# Fitting a nanobody to a loop and its flanking helices on O28486

The surface covered by this nanobody centred on a loop running out of the end of a helix, with a second loop and part of the C-terminal helix alongside. It offered exposed backbone, small hydrophobic patches and a rim of charged side chains. The target was the protein with UniProt accession O28486.

Target sequence: MIGIIGGTHILEIKVLKDVEETRIETPYGTAEIDVGRVDGIDVAIIQRHGKRKDKPPHRINHAANFYALKSLGVKYVIGMGSVGALREEYSLPSLIIPHDYIDFFSGVTIYNDSLVHVTPGFDEYLREVLVEVARKISSFPVIDKGVYFQTRGPRLETKAEIAMIKSFADCVGMTAGSEATIARELGLSYAIVCTMDNYAHGIKNQSIDYREIVEKAKENARECLKIVEEAVKKVWEEKIQRT

Starting nanobody: EVQLLESGGGLVQPGGSLRLSCAASGFTFSEWTMSWVRQAPGKGPEWVSGLSGSGGDTYYADSVKGRFTISRDNSKNTLYLQMNSLRAEDTAVYYCARGPITFAYPGSTFDYRGQGTLVTVSS

Co-folded model of the target and the binder:
């Protein structure tokens, strides 16, 4: 079973079949998981913001979510997300597959009452799978590495904040650093493919039509879904079917 | 060896049309996304359009959306770009590329795989 975690558009996985909704009680709280199949491959899917879109970034229970995936026997978790571009030369639409992250302030951990230190990072095997798949099948530009800066949210970043971080990072979001940290603490492999849907505050001054933003976000999410679906197949063939 | 050969460029008046072709060999064409990229004189490369291996998913840069159409014929290993309502700013050398075009952080490479075909839009 392979885990998938995504935002709003994860519900639009068209090849997902035989879906069973489940709730899993964990030591960290309750997680909502959809179990189904992608091309005959068992998958567990988390909508990180909740099925009712009631969990803003700072209220996501990352520990419950990843513990629940682990309790289902998941070892590999593929994320999909949305980021702001920190470099004006990046074209939109595009994908970014970050290789590292900066997260000073989220504070997420399962180790609240013990002295445990993990080595953080995205999983190199999963990241390479995402890069290989994207380099072959993505219909729009791919940035095949970069630094993801995680902010706490839920507010967007100020111009001053973006001016400070753009020298050290390539994209900004509110979730993937927390997901990578908790996955490592639970011994799960995690990597993420992100859509670059907008420029971060102050990178470019452009008026954007709300309808164009919604249509672009839907198209961009579908591209991520295509990458994730093919990556699930590749991970299954290489790490699960052959064991 | 991967080979890509662009053709169909030329001189055309504003408002005119051209159809570019890209003949591909040395790889399984139908499995790969294909891209068009252009480079105007004195400017960096600009991604124009992308098309999935099946031909089912298309994407366009905002500057060409509604005017250009990407397509492919997998039986002939050929990629096409139909360019309508051409403007002076469309003047560039046009390249096809295997896979999506990547503008990675400093030190990035950009592989056109062909010599390109010149499109000149001028009255």

Every verdict on binding came from a predicted interface, so structures and outcomes alike were computed, not measured. Residues are numbered sequentially along each chain, not by an antibody scheme. Each round was compared with the parent, the best design up to that point.

## 1. E31Y/T33M

In CDR1, E31 formed a salt bridge with target K136. Binder T33 made a main-chain hydrogen bond with K136 and lay against target I137 and S138, hydrogen bonding to their backbone. The double mutant was a far poorer predicted binder and was dropped. It had no reliable placement on the target, and either the lost charge or the added bulk could have been responsible.

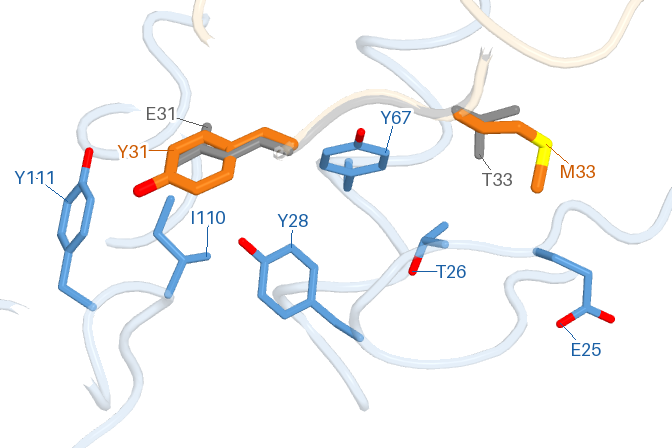
E31Y/T33M near target Y28, Y67 and Y111, with the parent overlaid on the new pose, old side chains gray, new ones orange and target residues blue. Here and below, any dashes link polar atoms that lie close in one sampled model; the text counts only contacts that most of the models share.

## 2. T33S/Y59K

T33, beside target I137 and S138, lost its methyl group, while Y59 in CDR2, which rested on target S139 and F140, became lysine. The modelled interaction got much weaker. No convincing docking emerged, perhaps because a flexible cation could not replace a flat ring, although the serine may have contributed.

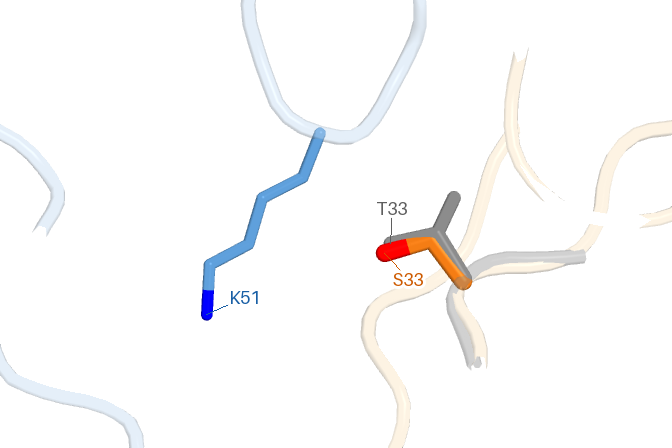
T33S beside target K51, with the parent overlaid on the new pose.

## 3. P100L

P100 in CDR3 nestled among target R135, S138 and V142. Leucine brought a large predicted loss and left the binding mode uncertain. Proline is compact and restricts the backbone, so it probably both fitted this spot and shaped the loop.

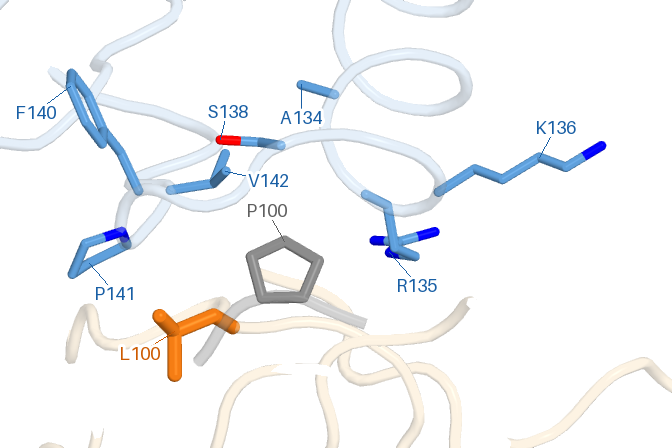
P100L among target R135, S138 and V142.

## 4. E31D/T33A

These mutations shortened both the acid that paired with target K136 and the residue lying against I137 and S138. The pair was predicted to stabilize the complex, and this variant became the parent.

D31 only grazed K136 and I137. A33 gave up threonine's hydrogen bonds to I137 and S138, but kept the main-chain bond to K136 and the packing on I137. Losing contacts does not explain a gain. Smaller residues may have let CDR1 settle more comfortably, but neither mutation was tested alone.

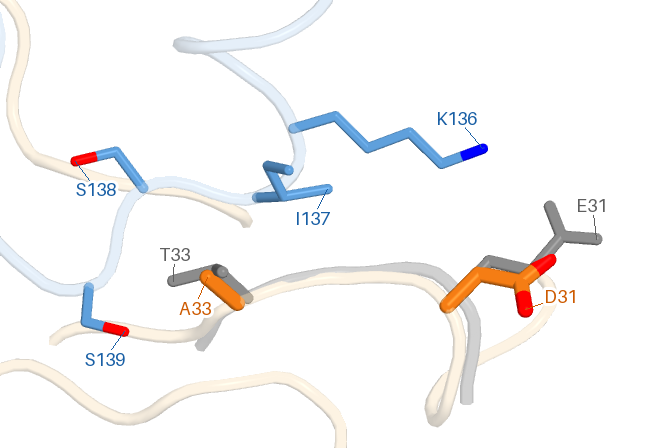
E31D/T33A against target K136, I137 and S138.

## 5. G99N

G99 in CDR3 made only glancing contact with target R135 and K136. With asparagine there, the modelled interaction became far weaker, and the nanobody could not be placed with confidence. The loop may have needed glycine's backbone freedom, or lacked room for a side chain.

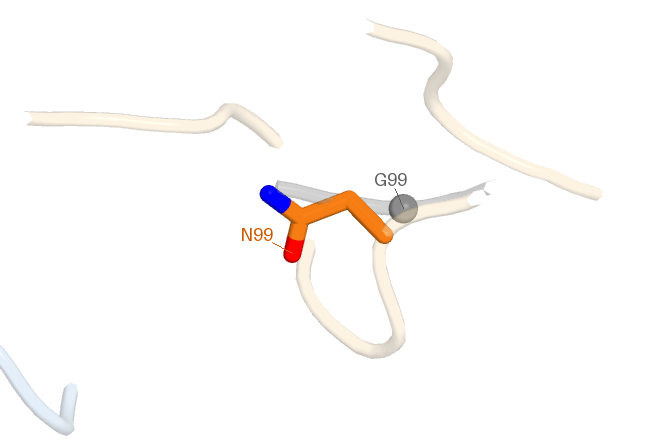
G99N, with the parent overlaid on the new pose and no target residue near enough to draw.

## 6. Y59V

The binder ring that covered target S139 and F140 was exchanged for a short, branched hydrophobe. The predicted loss was large, with no dependable pose. Valine presumably lacked the reach and flat face needed to cover that stretch of loop.

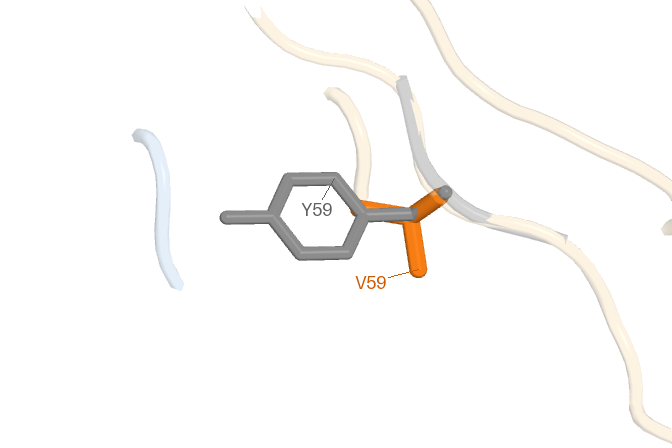
Y59V, with the parent overlaid on the new pose and no target residue within drawing range.

## 7. D31E/A33V

Binder D31, at the fringe of target K136 and I137, returned to glutamate, and A33, tucked against I137, became valine. Together they were predicted to destabilize the complex severely. The geometry was too uncertain to read. Valine might have crowded the backbone bond to K136 without offering threonine's hydroxyl in return, but position 31 changed too.

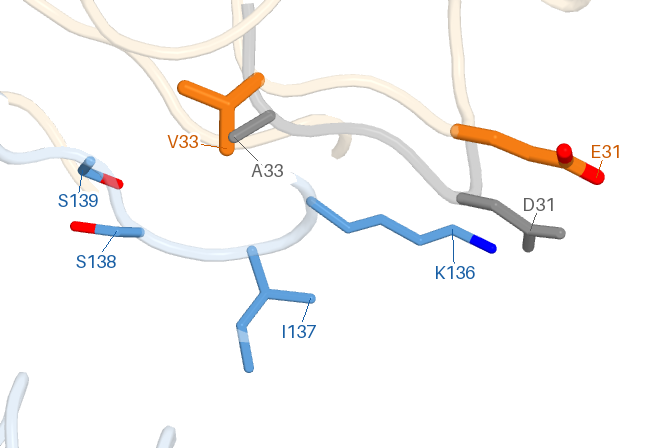
D31E/A33V next to target K136, I137 and S138.

## 8. D31E/W32M

The same return to glutamate was paired with replacement of binder W32, which leaned on target K136. This made a much poorer predicted binder, without a well-defined complex. An indole gives a lysine a broad surface to lie along, and methionine may have been a poor substitute, though the two effects could not be separated.

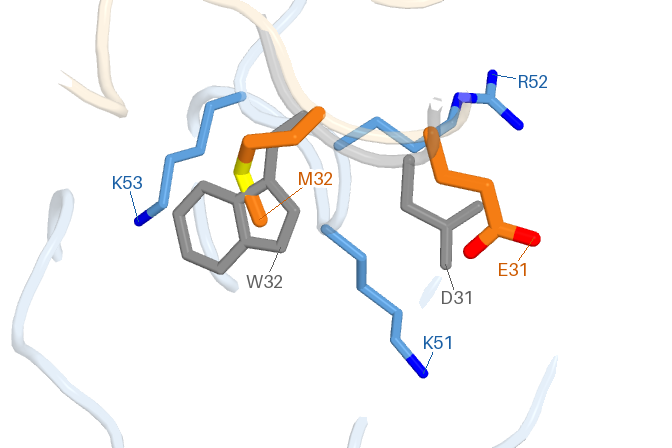
D31E/W32M near target K51, R52 and K53, with the parent overlaid on the new pose.

## 9. A104S

A104 in CDR3 just brushed target D144. Adding a hydroxyl made the modelled interaction much stronger, and A104S joined E31D/T33A in the parent.

S104 hydrogen bonded to D144, and elsewhere binder Y59 picked up packing against target P93. A short donor suits a neighbouring carboxylate, and the new bond probably secured this end of CDR3.

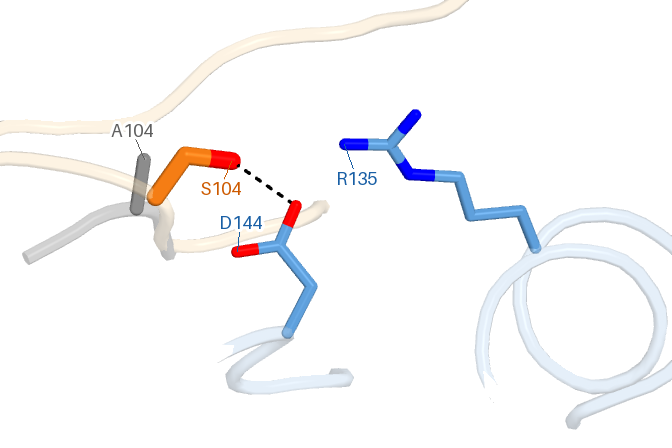
A104S with target D144 and R135.

## 10. F103R/S104K

Binder F103 lay across target P141 and I143 and paired its backbone with V142 and D144, while S104 bonded to D144. Making both residues basic caused a large predicted loss.

The nanobody adopted a different pose, in which R103 had no consistent partner and K104 formed a salt bridge with target E20. A positive charge might seem a natural match for D144, but these long side chains apparently could not replace the ring and the short hydrogen bond.

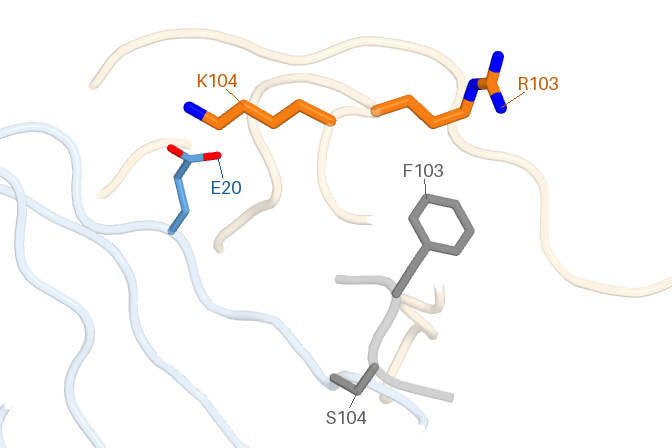
F103R/S104K and target E20, with the parent overlaid on the new pose.

## 11. Y59F

Binder Y59, by now touching target P93, S139, F140 and E223, lost its hydroxyl. Predicted binding was essentially unchanged, and the parent kept tyrosine.

F59 held the same contacts and added target E219. Binder W47, K65 and Y105 also reached target P93, E212 and R87, respectively, to no net benefit. Set beside the valine and lysine variants, this suggested that the ring mattered and the hydroxyl was dispensable.

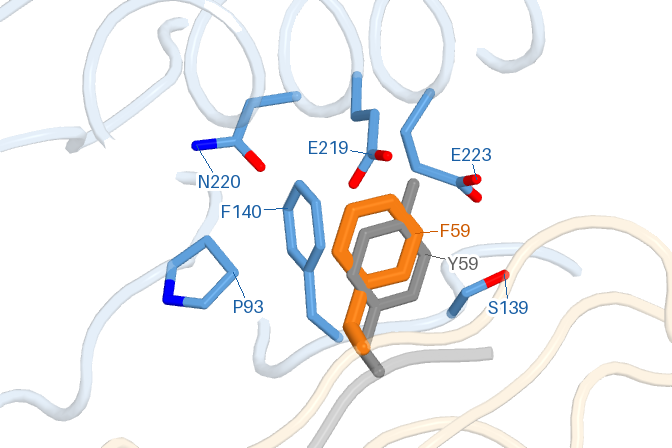
Y59F among target P93, S139, F140, E219 and E223.

## 12. I101L/F103Y

Both CDR3 residues touched target P141 and made main-chain bonds with V142, and F103 also engaged I143 and D144. The variant was probably a poorer predicted binder and was not kept.

L101 preserved isoleucine's contacts. Y103 kept phenylalanine's, adding hydrogen bonds to target E89 and S91 and packing on Y90, while binder Y59 lost touch with target P93. Accommodating the hydroxyl may have shifted the nanobody, but the leucine could not be excluded as a cause.

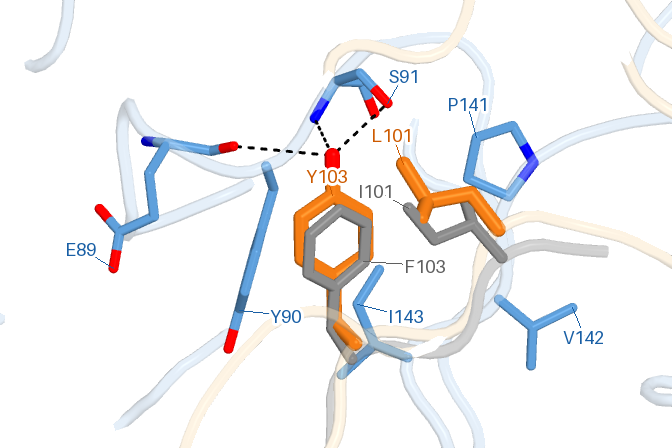
I101L/F103Y with target E89, S91, P141 and I143.

## 13. D57W

D57 in CDR2 formed a salt bridge with target K226 while sitting near the like-charged E223. Tryptophan was predicted to destabilize the complex greatly, and no trustworthy arrangement was found. The lost ion pair, the extra bulk or both likely outweighed any relief of repulsion.

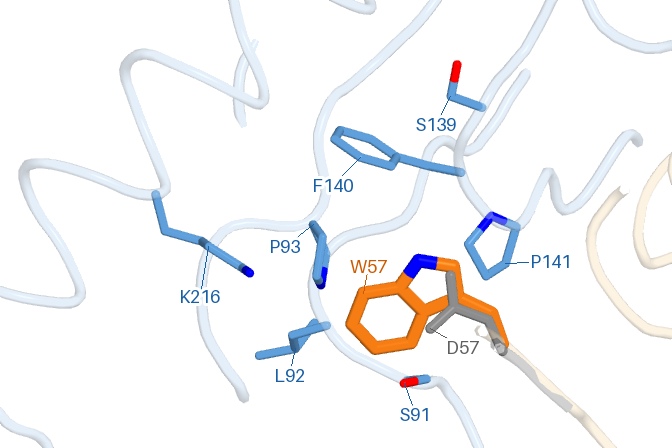
D57W near target P93, S139, F140 and K216, with the parent overlaid on the new pose.

## 14. L51S/I101M

L51 in CDR2 scarcely reached target S139, whereas binder I101 sat against target P141 and shared a backbone bond with V142. A slight predicted gain followed, and both mutations were kept.

S51 remained peripheral, and M101 retained the backbone bond but lost the P141 packing. These contacts did not account for the gain, and neither mutation could be credited alone.

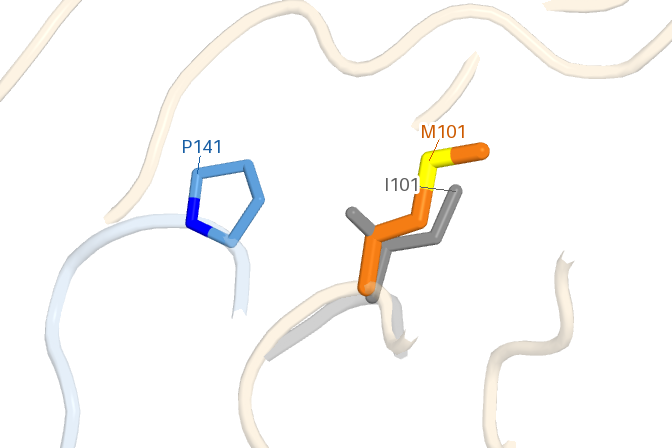
I101M beside target P141.

## The best design and what the target wants

The best design carried E31D/T33A/L51S/I101M/A104S and was a far better predicted binder than the start, with a confidently modelled interface.

Final sequence: EVQLLESGGGLVQPGGSLRLSCAASGFTFSDWAMSWVRQAPGKGPEWVSGSSGSGGDTYYADSVKGRFTISRDNSKNTLYLQMNSLRAEDTAVYYCARGPMTFSYPGSTFDYRGQGTLVTVSS

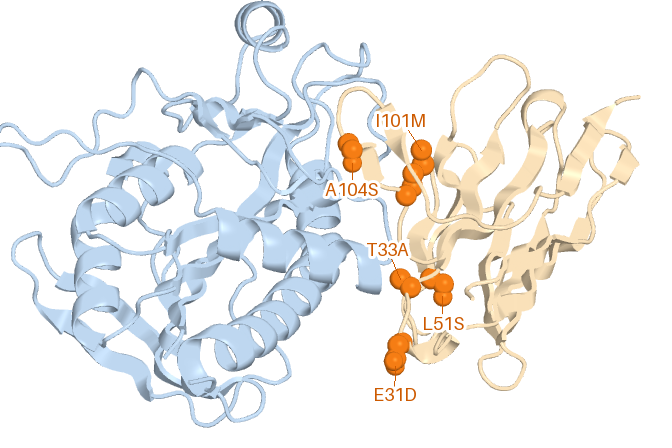
The whole final complex, with the target pale blue, the binder pale orange and side chains that differ from the start as orange spheres.

The predictions favor a binder that pairs with the target's exposed backbone, through A33 to target K136, M101 to V142, and F103 to V142 and D144. In CDR3 they favor glycine at 99, proline at 100, phenylalanine at 103 over target P141 and I143, and serine at 104 to bond with target D144. That serine gave the clearest predicted gain from a single mutation. Position 101 kept its backbone bond with each hydrophobic side chain tried.

In CDR1, the preferred combination is aspartate at 31, tryptophan at 32 against target K136, and a small alanine at 33, although these positions were only varied alongside others. In CDR2, the models favor an acid at 57 facing target K226 and an aromatic ring at 59 over P93, S139 and F140. Framework W47, never varied, covers the adjoining patch.

The predictions argue against enlarging 99 or 100, putting a bulky neutral residue at 57, removing the ring at 59, or making 103 and 104 basic together. They also caution against judging a design by its contacts alone, since some variants added contacts without a predicted gain and others improved while shedding them.